Researcher: The target is the pilus assembly protein PilP from a Paracoccaceae bacterium, possibly a single domain of it: MTQASSGGATPPSVAGPATQSADLSRNQPVVIGIFGPANALNAMVRLPGGRTVTVAPGEKLRGRQVLAIDDHGVILAQGGRQERLSLP

The starting design is a 90-residue minibinder: DSELEKLAEEFLEVSKDDLVAIPFIKDGKTYPLYILPGKVEIRPYNGPLSKKEIKKLFKEIIKNIKKQKDKNKKKKIKIIKKMKKVILSQ

Predicted complex (target, then binder):
Amino acid sequence: MTQASSGGATPPSVAGPATQSADLSRNQPVVIGIFGPANALNAMVRLPGGRTVTVAPGEKLRGRQVLAIDDHGVILAQGGRQERLSLP
Amino acid sequence: DSELEKLAEEFLEVSKDDLVAIPFIKDGKTYPLYILPGKVEIRPYNGPLSKKEIKKLFKEIIKNIKKQKDKNKKKKIKIIKKMKKVILSQ
């Protein structure tokens, strides 16, 4: 079973710091590199705030599971759907 | 860019199944140079990379190659280090 059982609530995320005043979608991770054997790719991702991490399929990126990595980006779980983070 | 293309072709000679997106700087802009099984291509890349990020990316690529069970891993690493030197010297 996945660990996503608590993802159904819509939190009032505007209760945090004043920096979350308008557009949370602009604060997304950015894929900056993809490498490895074609059947076992890793990706290097710049997180909001500038820190970088390397991930592989089956690992988590800020709490979201990495479902796949291909030559166009990283596919993440998103509340029962998929989201692609692409190279810029 | 002809030096990076030569190095990318050398990498293809020793690697049949690796994919590597390597940053390529031309005229102040950064482009990913893609090494795919059997070919080299350049794709648009609209985000700047710092030299610190480029260094870390190459470190992670080399670390990935070191983990491979491939008789050519030392040759791959040597080529990747040459690419890093070319890119960072531009």
């Amino acid at each position: 079973m996945t660990q996503a059982s608590s993802g159904g609530a819509t939190p009032p995320s505007v209760a945090g710091p004043a920096t979350q005043s308008a557009d949370l979608s602009r604060n997304q991770p950015v894929v900056i590199g993809i490498f490895g054997p074609a059947n076992a790719l890793n990706a290097m991702v710049r997180l909001p705030g500038g820190r970088t991490v390397t991930v592989a399929p089956g690992e988590k990126l800020r709490g979201r599971q990495v479902l796949a990595i291909d030559d166009h980006g990283v596919i993440l779980a998103q509340g029962g759907r998929q989201e692609r983070l692409s190279l810029p | 860019d002809s030096e990076l293309e030569k190095l990318a072709e050398e990498f293809l000679e020793v690697s049949k199944d690796d994919l590597v997106a390597i940053p390529f700087i031309k005229d102040g802009k950064t482009y990913p140079l893609y090494i795919l099984p059997g070919k080299v291509e350049i794709r648009p890349y609209n985000g700047p990379l710092s030299k610190k990020e480029i260094k870390k990316l190459f470190k992670e690529i080399i670390k990935n190659i070191k983990k491979q069970k491939d008789k050519n891993k030392k040759k791959k690493i040597k080529i990747i280090k040459k690419m890093k030197k070319v890119i960072l010297s531009q």

Where do they meet?

Modeller: The binder's first strand pairs with the target's backbone at I34. Its second helix covers a hydrophobic patch formed by target I32, F35 and M44, bordered by target R46, T52 and T54. Other binder strands and loops reach target D71, L87 and P88. All structures and binding outcomes here are computed predictions, not measurements.

Researcher: Do the substitutions A21P and E60L make it a weaker binder?

Modeller: Yes, far weaker by prediction. Binder A21 makes a backbone hydrogen bond with target I34, while E60 rests on target F35 and bonds to T54. The variant has no reliable modelled placement. Proline lacks an amide hydrogen and may disrupt strand pairing, but its effect cannot be separated from leucine's.

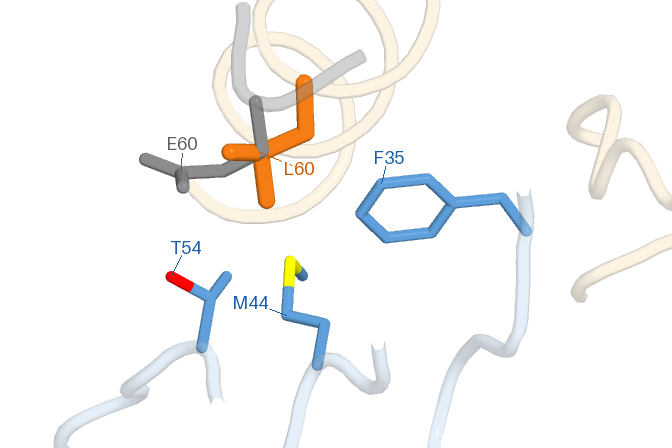
E60L near target F35, M44 and T54, with the old side chain gray, the new one orange and target residues blue. The close-ups each come from a single predicted structure, whose polar contacts are dashed; some don't hold up in repeat predictions, and the text doesn't count them.

Researcher: Can E53F with N64T out-bind the starting design?

Modeller: No, it is predicted to fall far short. Phenylalanine touches target I32 and R46 but cannot make glutamate's salt bridge to that arginine. Threonine keeps the contact with target F35. The salt bridge from binder R43 to target D71 also disappears, so lost charge pairing is a plausible cause.

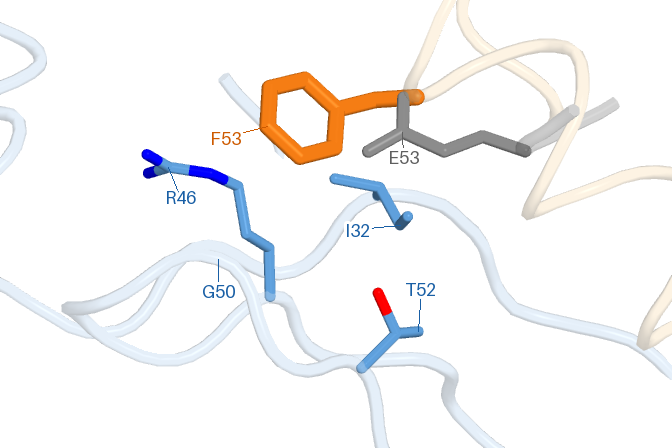
E53F beside target I32 and R46.

Researcher: Would K56E with E60N be a stronger or weaker candidate?

Modeller: Neither; predicted binding is about equal. Position 56 loses its hydrogen bonds to target T52 but still touches target M44. Asparagine at 60 preserves the contacts with target F35 and T54. The starting design stays.

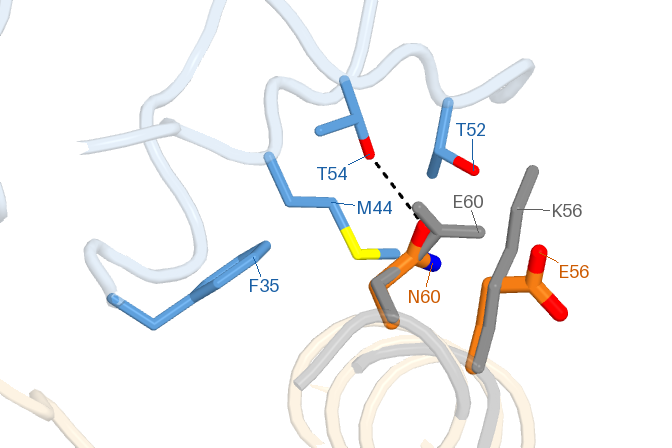
K56E and E60N with target F35, M44, T52 and T54.

Researcher: Tell me plainly whether L19I with V20I helps or harms.

Modeller: It helps predicted binding, and both substitutions carry forward. Binder I19 keeps the backbone bond to target G36 and contacts with target L41 and D71, while trading target I34 for A38. Position 20 still only grazes target I34 and F35, and binder L36 now meets target D71. Isoleucine's branching favors an extended backbone, which may help this segment fit.

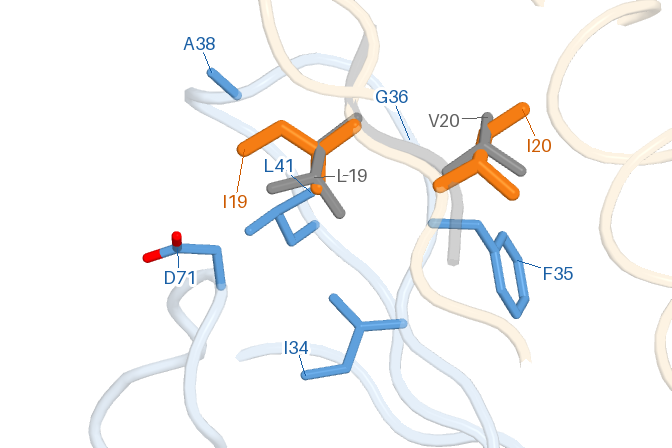
L19I and V20I with target I34, F35, G36, A38, L41 and D71.

Researcher: Choose one label for D17Q with L57H: beneficial, detrimental or neutral.

Modeller: Neutral in the predictions, so neither is kept. Glutamine retains the backbone bond to target A38 but leaves target P37. Histidine covers target G33, F35 and M44 as leucine does, suggesting that a compact ring is tolerated there.

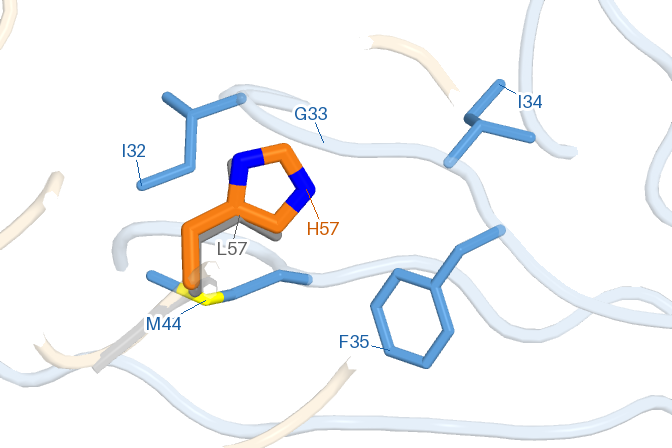
L57H against target G33, F35 and M44.

Researcher: Can I adopt P23I with Y34T without worrying about losing binding?

Modeller: No, binding is expected to drop. Binder I23 gains a contact with target I32, but the small threonine loses tyrosine's reach to target L87. Binder R43 also loses its bonds to target D71. Those losses may outweigh the added hydrophobic contact.

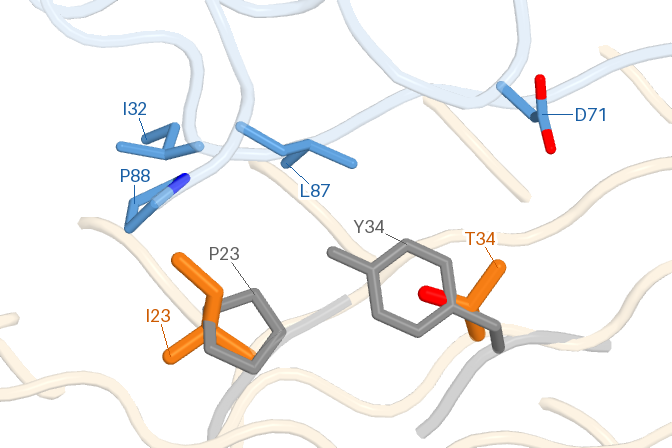
P23I and Y34T with target I32, D71, L87 and P88.

Researcher: Does I20F with N64S weaken the binder?

Modeller: Yes, it is predicted to be weaker than the best design so far. Phenylalanine turns a glancing contact with target F35 into a fuller one. Serine still touches that ring but loses asparagine's hydrogen bond to target N42, perhaps because it is shorter. Either substitution could be responsible.

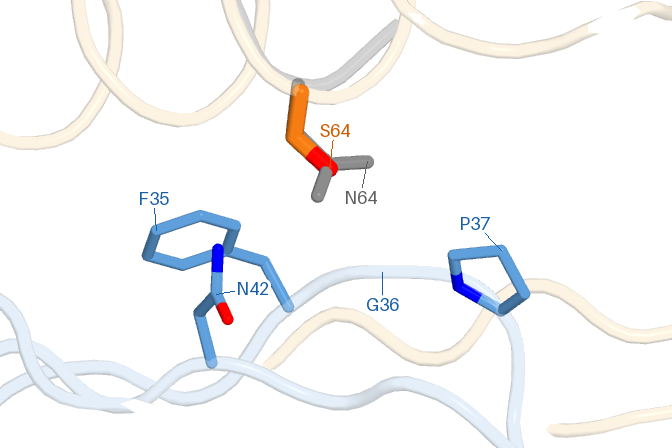
N64S near target F35 and N42.

Researcher: Can E53D with L57R out-bind the best design so far?

Modeller: No, its predicted binding falls short. The shorter aspartate still touches target I32 but loses the salt bridge to target R46. Arginine bonds to the backbone of target I32 and keeps target M44, while leaving G33 and F35. Its charge probably suits this hydrophobic patch poorly.

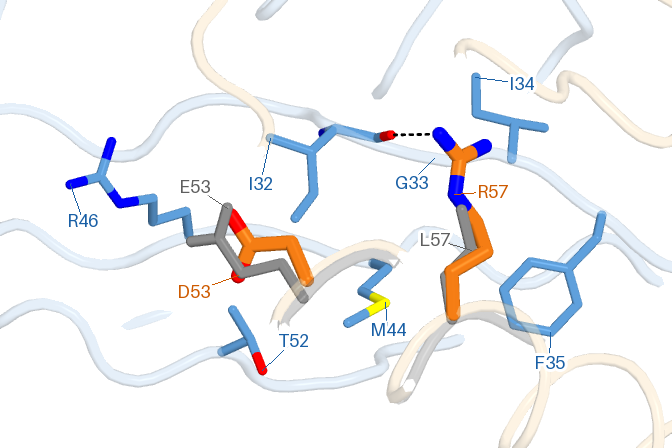
E53D and L57R with target I32, F35, M44 and R46.

Researcher: Would E53H with N64L be stronger or weaker?

Modeller: Weaker, the predictions suggest. Histidine lies against target I32 and R46, and leucine against target F35 and N42. The neighbors are unchanged, but the salt bridge to target R46 and the hydrogen bond to target N42 are gone. Contact alone seems a poor replacement for these polar interactions.

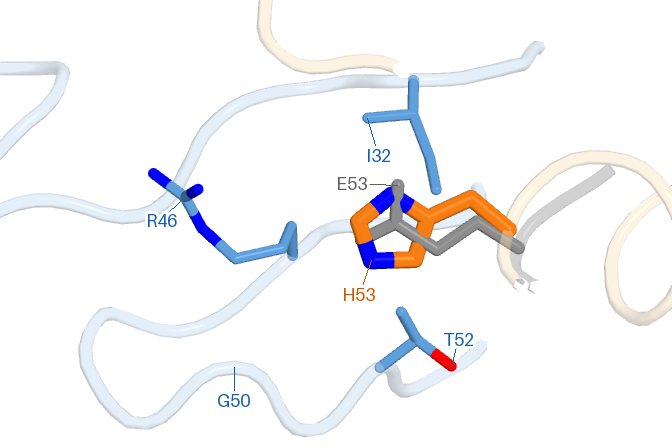
E53H beside target I32 and R46.

Researcher: Does R43N with L57Y help or harm?

Modeller: It harms predicted binding. Tyrosine keeps the contacts with target G33, F35 and M44 and adds a hydrogen bond to the backbone of target I34. Asparagine, however, gives up arginine's bonds to target D71 and H72 and only brushes target P88, which looks the likelier cause.

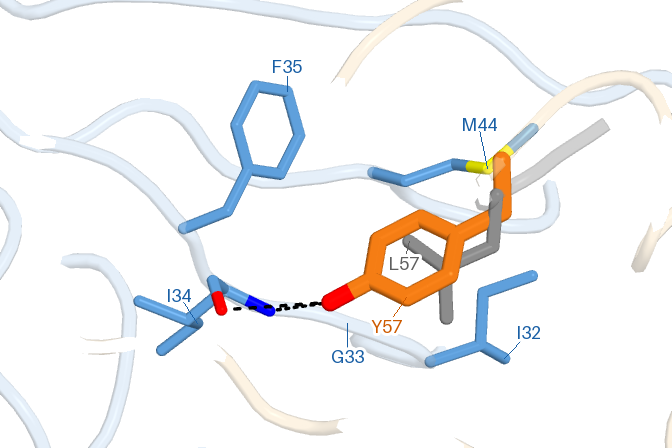
L57Y with target G33, I34, F35 and M44.

Researcher: Is E9K with A21S beneficial, detrimental or neutral?

Modeller: Beneficial by prediction, and both carry forward. Binder S21 keeps the backbone pairing with target I34, and its small hydroxyl adds another hydrogen bond to that backbone. This may reinforce the paired strands. Position 9 has no lasting target contact either way, though an indirect contribution remains possible.

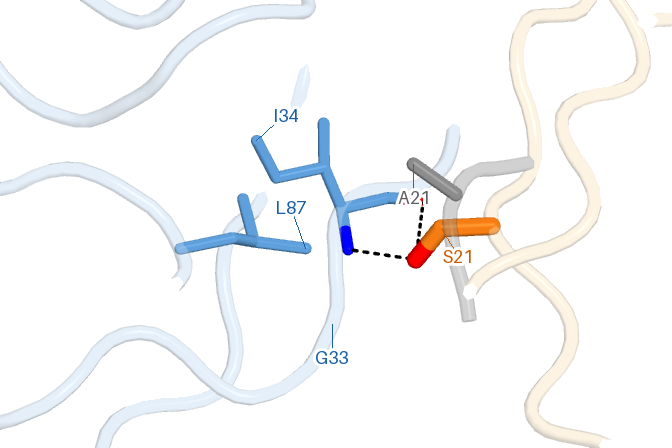
A21S near target G33, I34 and L87.

Researcher: Can I use E5I with K56E without losing binding?

Modeller: Yes, binding is expected to hold about steady, though neither is kept. Position 5 stays off the interface. Glutamate at 56 again keeps target M44 and loses target T52, so lysine's hydrogen bonds there appear dispensable.

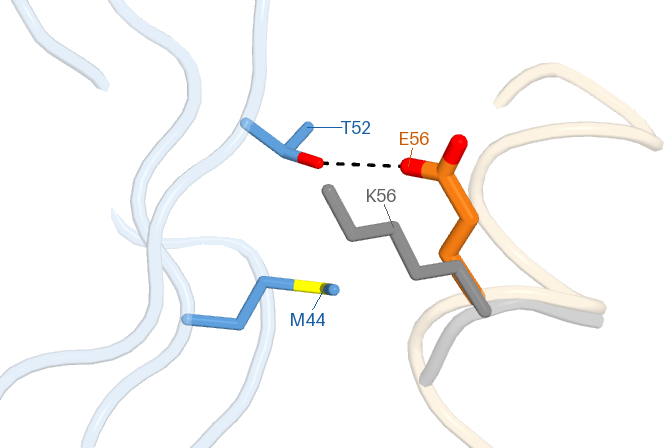
K56E beside target M44 and T52.

Researcher: Would D18E with R43Q make a weaker binder?

Modeller: Yes, weaker as modelled. The longer glutamate settles against target G36 and P37, which aspartate only skims. Uncharged glutamine loses both the salt bridge and the hydrogen bond to target D71, and the added loop contact apparently cannot compensate.

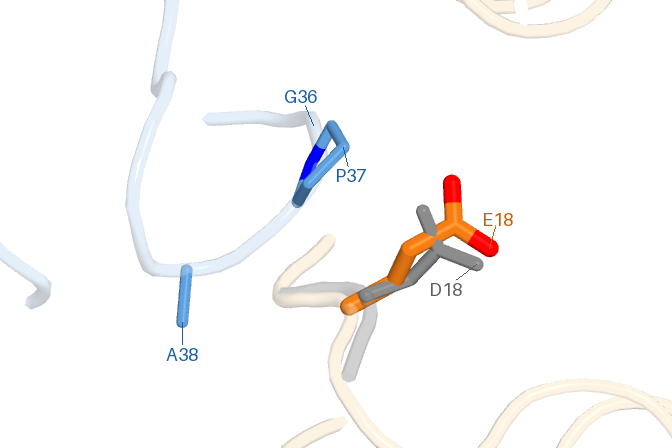
D18E near target G36, P37 and A38.

Researcher: Can R43Q with K56Y beat the best design so far?

Modeller: No, it is predicted to bind far more weakly. Glutamine again loses target D71, while tyrosine touches target M44 and T52 without lysine's hydrogen bonds. Those bonds seem dispensable in the K56E variants, so their loss alone does not explain the larger drop.

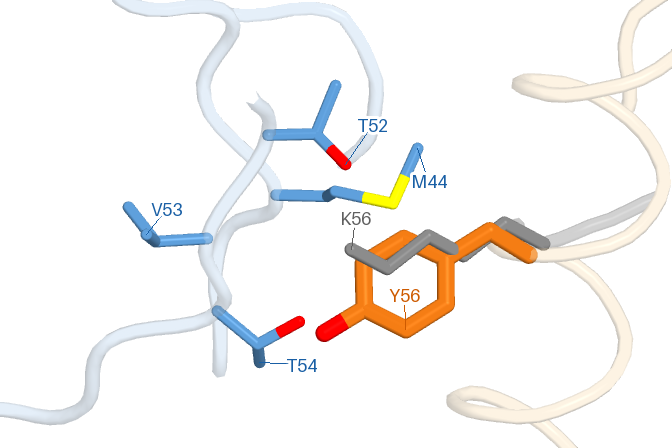
K56Y with target M44, T52 and T54.

Researcher: Would T30V with F58I be a stronger or weaker candidate?

Modeller: Stronger, according to the predictions, and both carry forward. Neither position has a lasting target contact before or after. Elsewhere, binder N46 gains a backbone bond to target P88 and binder E60 meets target M44, while binder Y34 draws back from target D71 and L87. The contacts do not clearly explain the gain.

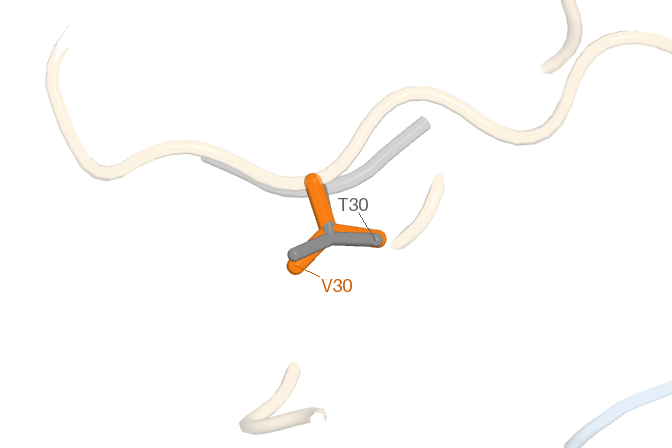
T30V, with no target residue close enough to be drawn.

Researcher: Does Y34V with R43K help or harm?

Modeller: It greatly harms predicted binding. Valine loses tyrosine's faint contacts with target D71 and L87. Lysine keeps the positive charge but only grazes target D71 and H72. This suggests that arginine's reach and forked hydrogen-bonding group matter beyond charge.

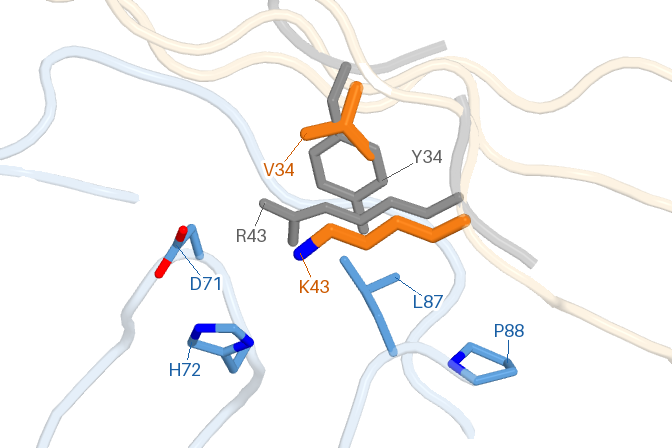
Y34V and R43K with target D71, H72, L87 and P88.

Researcher: Which label fits R43S with E53Q: beneficial, detrimental or neutral?

Modeller: Strongly detrimental in the predictions. Serine loses target D71, and glutamine leaves target I32 and merely brushes target R46 and G50. Both salt bridges vanish together, which probably accounts for much of the drop.

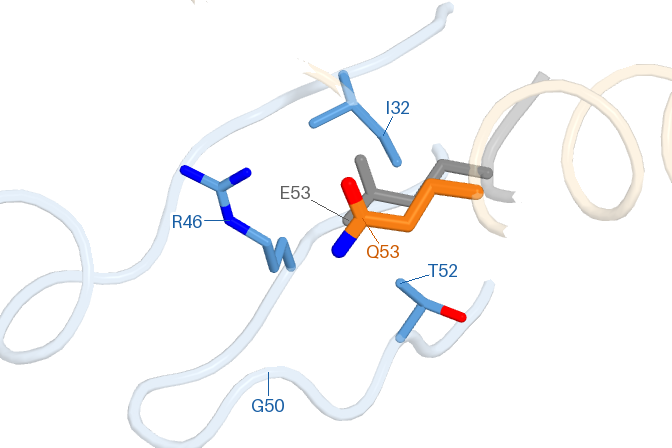
E53Q near target I32, R46 and G50.

Researcher: Can I take N46R with L49K without sacrificing binding?

Modeller: No, predicted binding drops. Binder position 46 loses its backbone bond to target P88, and lysine loses leucine's hydrophobic contact with target I32. Binder P48 also loses its bond to target R46. Adding positive charges near that target arginine may unsettle the loop.

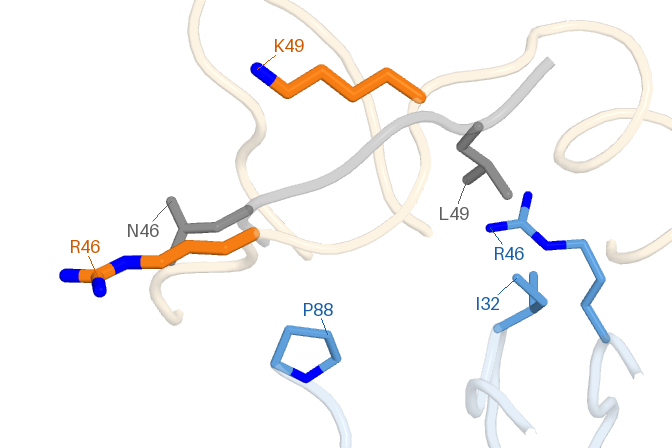
Binder N46R and L49K with target I32, R46 and P88.

Researcher: Does I20L with Q68I weaken binding?

Modeller: Yes, the variant is predicted to be weaker. Leucine rests on target F35 and isoleucine on target P37, both previously marginal contacts. These gains do not explain the decline, although I20F also meets target F35 more fully in a variant that fares worse.

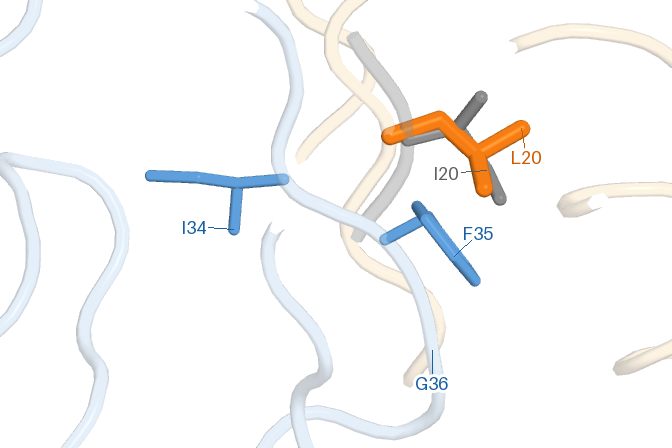
I20L beside target I34, F35 and G36.

Researcher: Which design is best overall?

Modeller: The one carrying E9K, L19I, V20I, A21S, T30V and F58I. It is predicted to bind far better than the start, with a confidently modelled interface. Its sequence is: DSELEKLAKEFLEVSKDDIISIPFIKDGKVYPLYILPGKVEIRPYNGPLSKKEIKKLIKEIIKNIKKQKDKNKKKKIKIIKKMKKVILSQ

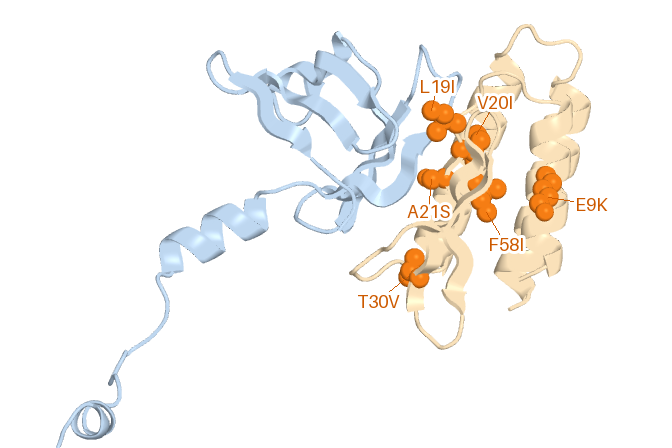
The final complex, with the target pale blue, the binder pale orange and side chains that differ from the start as orange spheres.

Researcher: What does this target want from a binder?

Modeller: The predictions favor strand pairing and hydrophobic cover, flanked by salt bridges. Because the substitutions come in pairs, individual preferences are inferences. The most consistent are binder R43 against target D71 and binder E53 against target R46. Every variant replacing either fares worse, even when the charge is preserved.

Along the target's backbone from I34 to A38, the predictions favor branched isoleucines at binder 19 and 20 and a small hydrogen-bonding serine at 21. They favor keeping binder L49 on target I32, binder Y45 and N46 by target P88, and uncharged side chains such as binder L57 and I61 over target F35. At that patch's rim, polar side chains seem to suit binder 60 and 64, while 56 tolerates charge reversal. Off the interface, binder V30 and I58 are favored together.

The predictions argue against proline in the pairing strand, arginine on the hydrophobic patch, added positive charge at binder 46 and 49, and giving up either salt bridge for extra surface contact.